The target was a DUF2508 domain-containing protein from Bacillota, and the sequence used may be just one domain of it. The site was a largely helical surface that mixed charged side chains with aromatic and aliphatic ones. The binder was an antibody Fv, numbered sequentially along each chain.

Target sequence: MPKTAAREQHVNASDLSPEQQKLLRDVLKAREEWRAAHSYFNNASDPALVDHAILLLEAAERKYMFLLKEAKAQGLTVDAF

Starting design: VH: QVQLVQSGAEVKKPGSSVKVSCKASGYSITLLYSHWVRQAPGQGLEWMGWIDADYDETQYNEKFKGRVTITADKSTSTAYMELSSLRSEDTAVYYCARGLSFILYWGQGTTVTVSS VL: DIQMTQSPSSLSASVGDRVTITCKASQNNIRLFAWYQQKPGKAPKSLISSASTLQSGVPSRFSGSGSGTDFTLTISSLQPEDFATYFCQQLVGGLITFGQGTKVEIK

Computed backbone of the complex, before any changes:
Amino acid sequence: MPKTAAREQHVNASDLSPEQQKLLRDVLKAREEWRAAHSYFNNASDPALVDHAILLLEAAERKYMFLLKEAKAQGLTVDAF
Amino acid sequence: QVQLVQSGAEVKKPGSSVKVSCKASGYSITLLYSHWVRQAPGQGLEWMGWIDADYDETQYNEKFKGRVTITADKSTSTAYMELSSLRSEDTAVYYCARGLSFILYWGQGTTVTVSS
Amino acid sequence: DIQMTQSPSSLSASVGDRVTITCKASQNNIRLFAWYQQKPGKAPKSLISSASTLQSGVPSRFSGSGSGTDFTLTISSLQPEDFATYFCQQLVGGLITFGQGTKVEIK
Repeated sequence: MPKTAAREQHVNASDLSPEQQKLLRDVLKAREEWRAAHSYFNNASDPALVDHAILLLEAAERKYMFLLKEAKAQGLTVDAF
Repeated sequence: QVQLVQSGAEVKKPGSSVKVSCKASGYSITLLYSHWVRQAPGQGLEWMGWIDADYDETQYNEKFKGRVTITADKSTSTAYMELSSLRSEDTAVYYCARGLSFILYWGQGTTVTVSS
Repeated sequence: DIQMTQSPSSLSASVGDRVTITCKASQNNIRLFAWYQQKPGKAPKSLISSASTLQSGVPSRFSGSGSGTDFTLTISSLQPEDFATYFCQQLVGGLITFGQGTKVEIK
């Protein structure tokens, strides 16, 4: 079995502070929120809804990128999820 | 520190295919889209497509009409772009890039030359 | 497909000048704009996202503004290292389109 996969799962769950665990959960939640906003934007056809979809996508993307950068700055391995 | 390292330069004959690789470090390939952008000599940037490696979902520039295939290998954190039925006008530098709606990180580029 | 018109295609300016580059969408005025810098022989570098948000490490002399179909990149005081080609980018329906580029030459 690959040693890297086993170590990443241990590092993700048992070795992190409660605050770091929350940050990782927030990153993954923000990714899903971004994906939903991206899908909404890609499928919006009503011009009034397109403007709304742009704002939602920009906000979701900024939030996700902010949280990714915070996790990386703390040395957290997000890909272990 | 995010790094994108691409495979080396290639010389191809018309009608053949090329597959360029892009190994990512710093962020998992599943956390950001992998984009491919090319630039012909003396020309501007041309977006080719993206892959969301987490969901194995792609979108392509219609200009390439079934000639481009973008894939990802999560176990090696590597994205691939394959362009088939090559023509001389496909001579360009091919960049991999990482981001979401906006590109944040760029690979060093891979020169592909198509000549008989 | 949506086309981007970037102007000027080239310009010459002196160190210290204020430089403005514009980018205009032709139709379907989607406003998700970004700006990239590319120096000769190098990969592009991301400067600005979401029309006005500077990327990390980008000097404050760079700024972006605009909405609708018209977006600008401004260099408030041109420096020798700003000699480069600049590209705008928009996103419409999941598709990325780049402007044709603006080459900035230092006199």

Nothing was measured in the lab: every structure and outcome here came from computational prediction.

## Variant 1

According to the structural model, heavy-chain D52Y with light-chain L91F sharply decreased binding. In the working design, initially the starting sequence, D52 (CDR-H2) formed a salt bridge with target R35, and L91 (CDR-L3) lay against target F41. The variant could not be placed reliably. Losing the charge pair and enlarging both side chains were plausible causes.

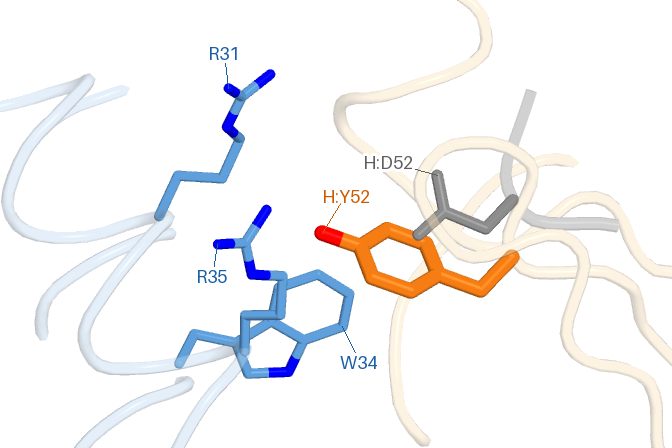
Heavy-chain D52Y near target R31, W34 and R35, with the old side chain gray, the new one orange and target residues blue. Throughout, dashed lines are the polar contacts of just the one model drawn; the text counts only contacts that most of the models share.

## Variant 2

Heavy-chain L32T with light-chain L91F had a strongly negative predicted binding outlook. L32 (CDR-H1) had rested on target M65 and L68, a nonpolar patch that the smaller, polar threonine would probably cover less well. No dependable pose emerged. L91F had now appeared in two losses, but never alone.

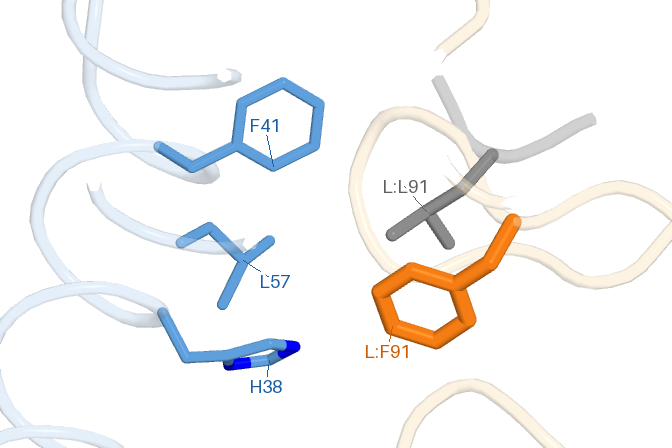
Light-chain L91F near target H38, F41 and L57.

## Variant 3

The prediction for light-chain L32R and S50K was a major setback. L32 (CDR-L1) had packed against target F41 and I54, while S50 (CDR-L2) grazed target E58 and R62. The new arrangement was uncertain, but arginine would bring charge to a hydrophobic patch, and lysine might be repelled by R62 despite the neighboring glutamate.

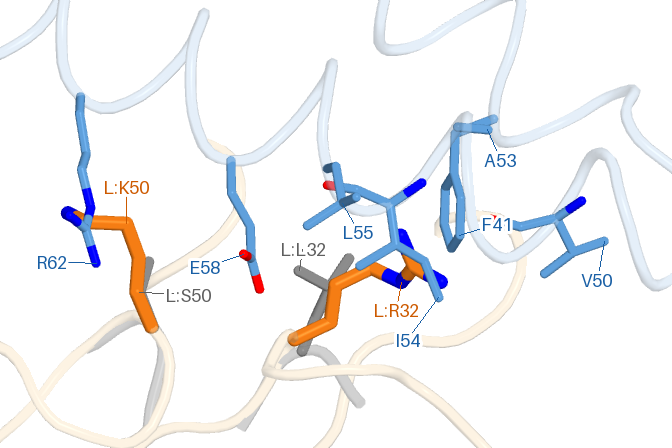
Light-chain L32R and S50K, laid onto the earlier pose, near target F41, I54, E58 and R62.

## Variant 4

With heavy-chain D52T and light-chain V92I, modelled binding got much worse. V92 (CDR-L3) had only brushed target F41, and isoleucine was a modest change. No trustworthy complex was obtained, though the likelier cause was neutral threonine's inability to keep the salt bridge to target R35.

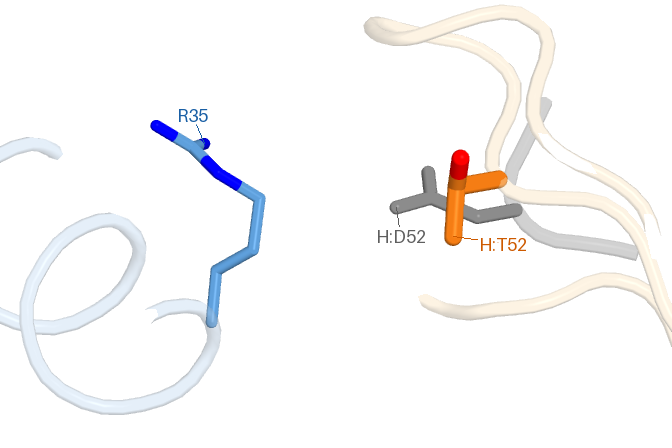
Heavy-chain D52T near target R35.

## Variant 5

The model indicated that heavy-chain Y55F with light-chain R31N greatly decreased binding. Y55 (CDR-H2) had hydrogen-bonded to target E32 and leaned on target R35; light-chain R31 (CDR-L1) had skimmed target I54 and E58. The mutations removed a hydroxyl and a positive charge, each near a glutamate. Without a reliable pose, either could have mattered.

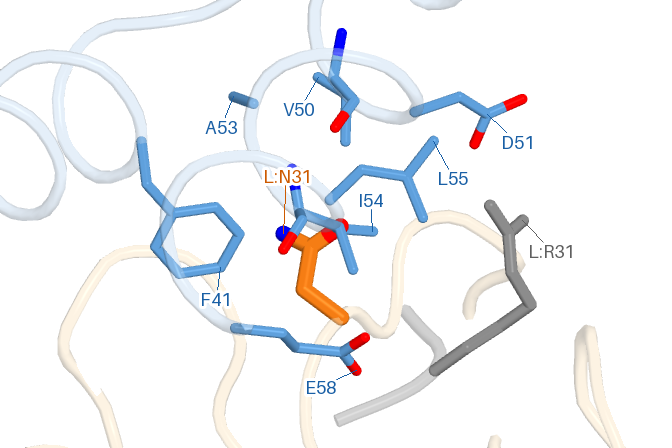
Light-chain R31N, laid onto the earlier pose, near target D51, I54, L55 and E58.

## Variant 6

For heavy-chain L100H with light-chain L91Y and G94E, the computed outlook was very poor. L100 (CDR-H3) had nestled among target W34, E61, Y64 and M65, a mostly nonpolar setting that probably suited histidine less. In CDR-L3, tyrosine added bulk beside target F41, and glutamate replaced a glycine whose backbone hydrogen-bonded to target N42. The variant found no convincing placement.

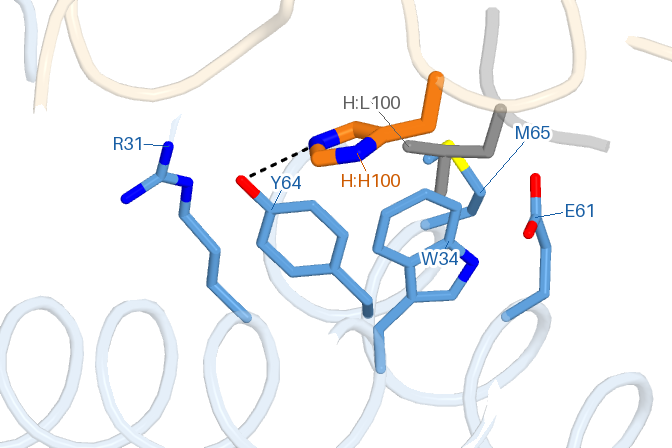
Heavy-chain L100H near target W34, E61, Y64 and M65.

## Variant 7

Heavy-chain S28A and S101T amounted to a predicted improvement. In CDR-H3, threonine kept serine's backbone and side-chain hydrogen bonds to target E61 and added packing against target L57 and E61, plausibly through its extra methyl group. In CDR-H1, position 28 traded contact with target D79 for a light touch on target V78. Neither mutation was tested alone, and both entered the working design.

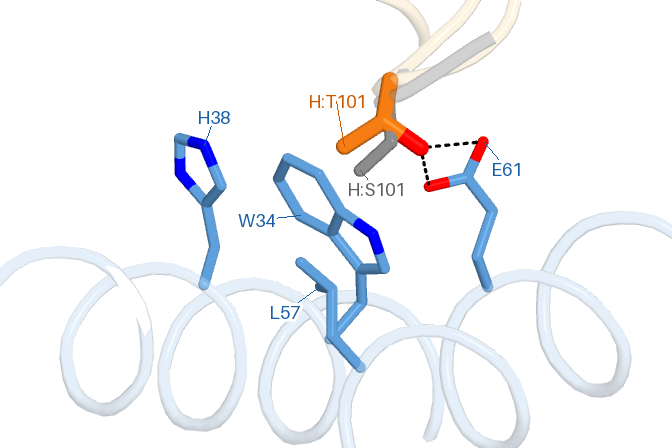
Heavy-chain S101T near target W34, H38, L57 and E61.

## Variant 8

When heavy-chain L31F and L100W were combined with light-chain L32W, predicted binding fell steeply. All three leucines had been packed against the target: heavy-chain L31 (CDR-H1) against R31 and V78, L100 around W34 and Y64, and light-chain L32 around F41 and I54. No credible pose resulted, perhaps because these occupied spaces could not take large rings.

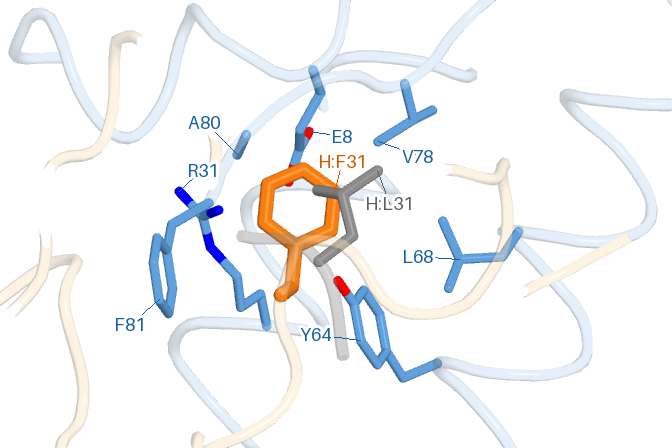
Heavy-chain L31F near target R31, Y64, L68 and V78.

## Variant 9

According to the model, light-chain N29I, I30Y and V92F increased binding. I30 (CDR-L1) had scarcely reached target I54, and V92 had no lasting contact. Now Y30 covered target V50, D51 and I54, and F92 covered target F41, V50 and I54, so the rings appeared to fill unused space. I29 made no consistent contact.

Light-chain R31 also gained a salt bridge to target E58, while heavy-chain Y33 and W50 lost contact with target H38. All three mutations were carried forward.

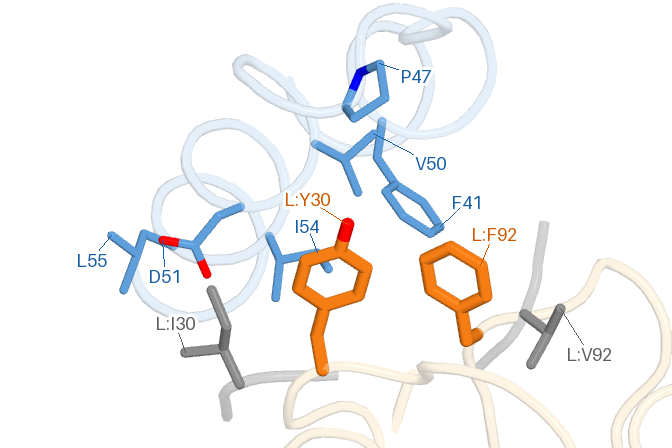
Light-chain I30Y and V92F near target F41, V50, D51 and I54.

## Variant 10

Heavy-chain G26R with light-chain Y30P gave a strongly negative binding forecast. Position 26 (CDR-H1) only grazed target K72 before and after, though arginine put like charges nearby. Proline kept just target I54 of the tyrosine's partners and may have reshaped the loop. Light-chain F92 also came off target F41 and V50, and heavy-chain D54 lost its salt bridge to target R35.

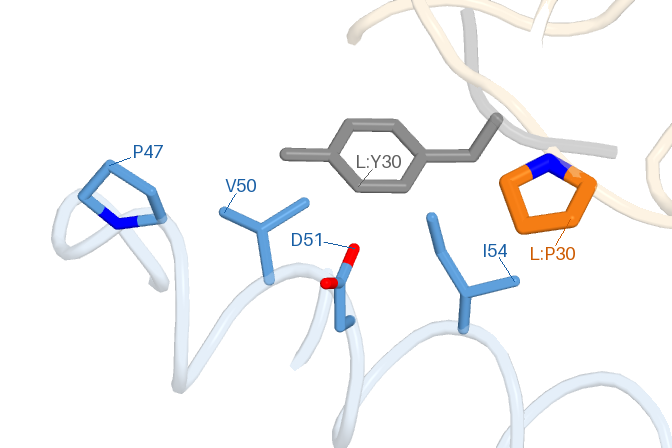
Light-chain Y30P near target P47, V50, D51 and I54.

## Variant 11

Heavy-chain A28L and D52L with light-chain T53P were computed to be a large setback. L52 packed against target W34 instead of pairing with target R35, and P53 (CDR-L2) lost threonine's hydrogen bond to target R62. L28 met target T77 and V78 instead of D79. Heavy-chain E57 picked up a salt bridge to R35, apparently too little compensation, while heavy-chain Y27 and L32 left target L68.

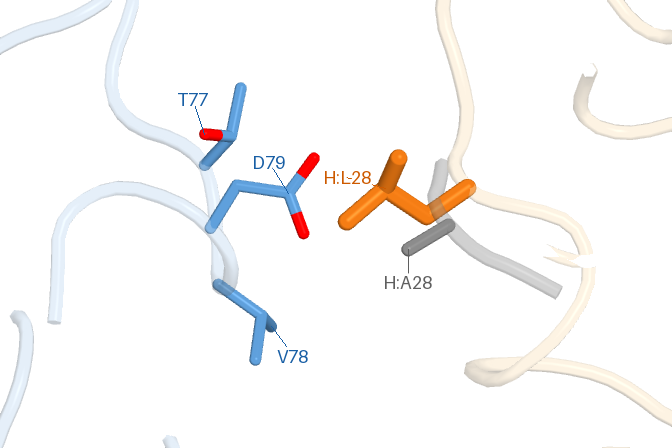
Heavy-chain A28L near target T77, V78 and D79.

## Variant 12

As for heavy-chain T101S with light-chain Y30A and F92V, modelled binding got worse. Serine kept both hydrogen bonds to target E61, although neighboring heavy-chain F102 lost its backbone bond there. A30 reached only target I54, and V92 made no stable contact. This supported a role for the two light-chain rings without separating their contributions.

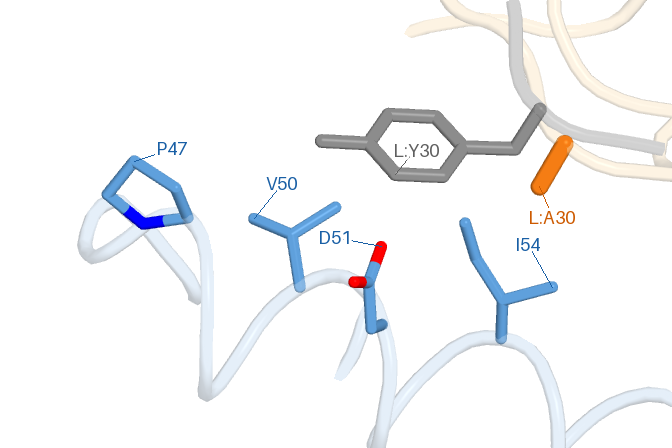
Light-chain Y30A near target P47, V50, D51 and I54.

## Variant 13

In the structural model, heavy-chain D52E and F102Y increased binding. Unlike the other replacements at position 52, glutamate preserved the salt bridge to target R35. Y102 (CDR-H3) kept the backbone hydrogen bond to target E61 and added one to target E58, presumably through its new hydroxyl. An unfavorable approach between heavy-chain D54 and target E32, both acidic, also disappeared. The pair joined the working design.

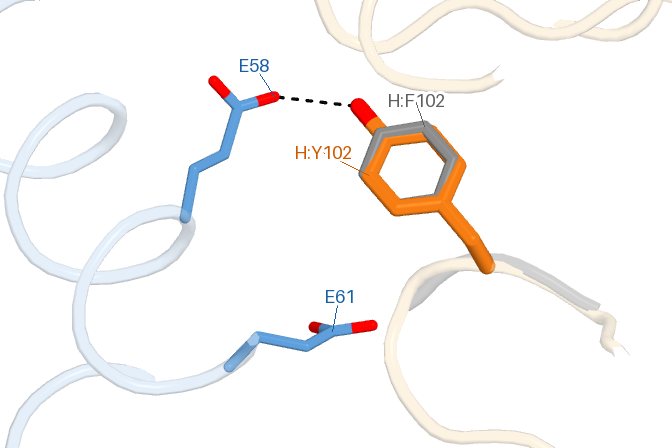
Heavy-chain F102Y near target E58 and E61.

## Variant 14

For heavy-chain T30P and Y102F, the predicted outlook was sharply negative. The pose shifted: position 30 (CDR-H1) exchanged a backbone hydrogen bond to target R31 for one to target Y64 and packed against target L68 and V78, while heavy-chain L31 lost its own bond to Y64. F102 lost its bonds to target E58 and E61. Proline's rigidity and the missing hydroxyl may both have contributed.

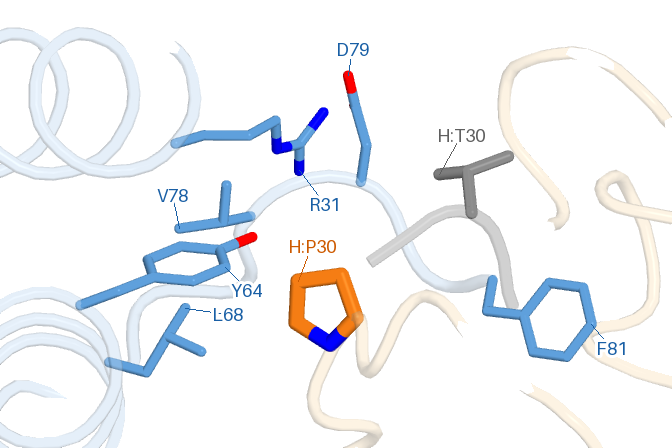
Heavy-chain T30P, with the old binder laid onto the new pose, near target R31, Y64, L68 and V78.

## Variant 15

Heavy-chain L100F with light-chain L32F was a severe setback in the model. The heavy-chain leucine had fitted against target W34, E61 and Y64, and the light-chain one against target F41, I54 and E58. The variant's placement was unresolved. Since phenylalanine is also hydrophobic, shape seemed the likelier problem.

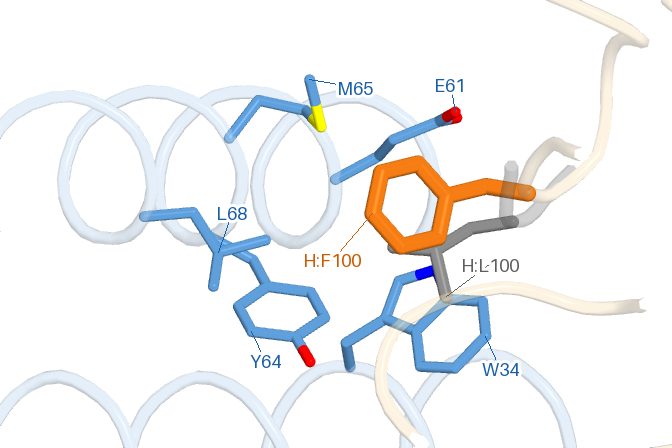
Heavy-chain L100F near target W34, E61, Y64 and M65.

## Variant 16

With heavy-chain Y55V and Y105P plus light-chain S50K, expected binding got far worse, and no reliable pose was found. Y55 had lain against target R35, Y105 (CDR-H3) had brushed target M65 and K69, and S50 had by now formed a hydrogen bond to target E58. A lost ring, a constrained loop or a long cation near target R62 could each have been responsible.

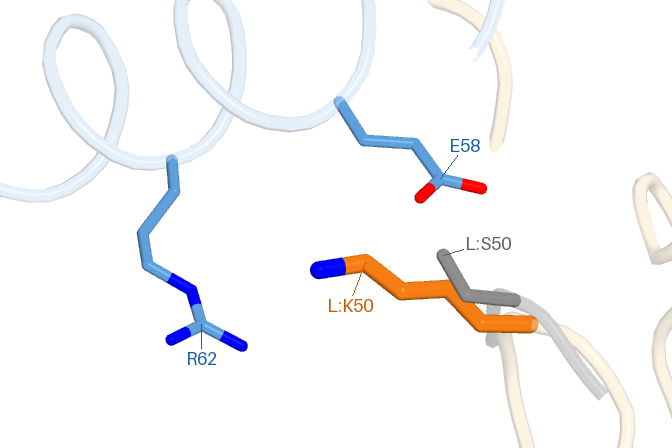
Light-chain S50K near target E58 and R62.

## Variant 17

The model predicted that heavy-chain G26Y, Y27H and L100F greatly decreased binding. Y26 gained hydrogen bonds to the backbone of target K72 and L76. H27 (CDR-H1) left target L68 and K72 for T77 and D79. F100 kept leucine's partners and added target M65.

These contacts did not readily explain the drop, but heavy-chain L31 and Y102 lost backbone bonds to target Y64 and E61 respectively, suggesting that the loops had been displaced.

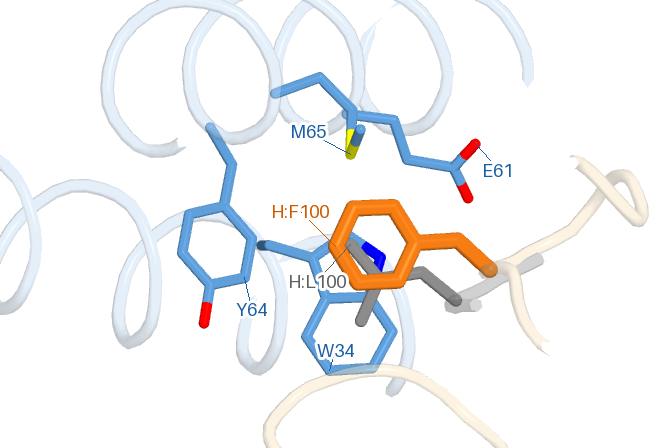
Heavy-chain L100F near target W34, E61, Y64 and M65.

## Variant 18

Heavy-chain T101V and Y102L had a very unfavorable predicted outlook. Both mutations removed hydroxyls, which had hydrogen-bonded to target E61 and E58 respectively. No dependable pose remained, consistent with these glutamates needing polar partners.

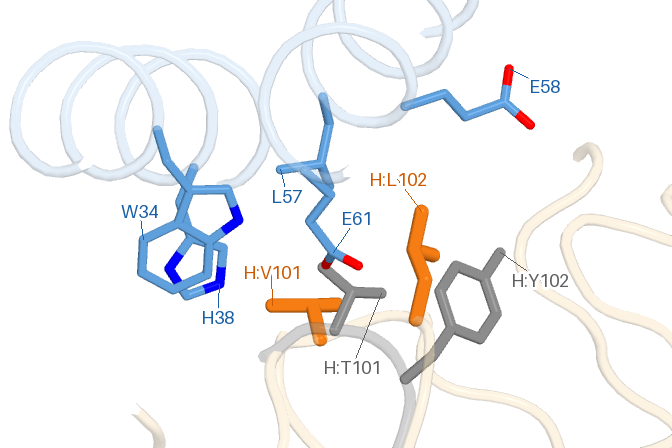
Heavy-chain T101V and Y102L near target L57, E58 and E61.

## The final design and what the target favored

Variant 13 was the best overall, with a confidently modelled interface and far better predicted binding than the start. It carried heavy-chain S28A, D52E, S101T and F102Y, and light-chain N29I, I30Y and V92F.

Final design: VH: QVQLVQSGAEVKKPGSSVKVSCKASGYAITLLYSHWVRQAPGQGLEWMGWIEADYDETQYNEKFKGRVTITADKSTSTAYMELSSLRSEDTAVYYCARGLTYILYWGQGTTVTVSS VL: DIQMTQSPSSLSASVGDRVTITCKASQNIYRLFAWYQQKPGKAPKSLISSASTLQSGVPSRFSGSGSGTDFTLTISSLQPEDFATYFCQQLFGGLITFGQGTKVEIK

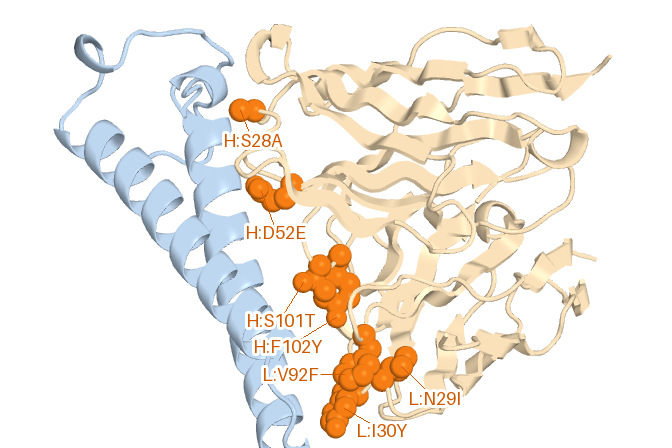
The final complex, with the target pale blue, the binder pale orange and side chains that differ from the start as orange spheres.

Because mutations always came in groups, individual preferences remained inferences. On the heavy chain, the predictions favored acidic residues at 52 and 54 facing target R35, and hydroxyl-bearing T101 and Y102 facing target E61 and E58. They also favored keeping leucines at 31, 32 and 100, along with Y27, over the surface formed by target W34, Y64, M65 and L68.

On the light chain, they favored aromatic rings at 30 and 92 and leucine at 32 over target F41, V50 and I54, with small polar residues at 50 and 53 beside target E58 and R62.

Added bulk fared best where a side chain had previously fallen short of the target. The predictions argued against enlarging already packed leucines or making them polar, neutralizing heavy-chain position 52, placing lysine at light-chain 50, and introducing proline into the contact loops.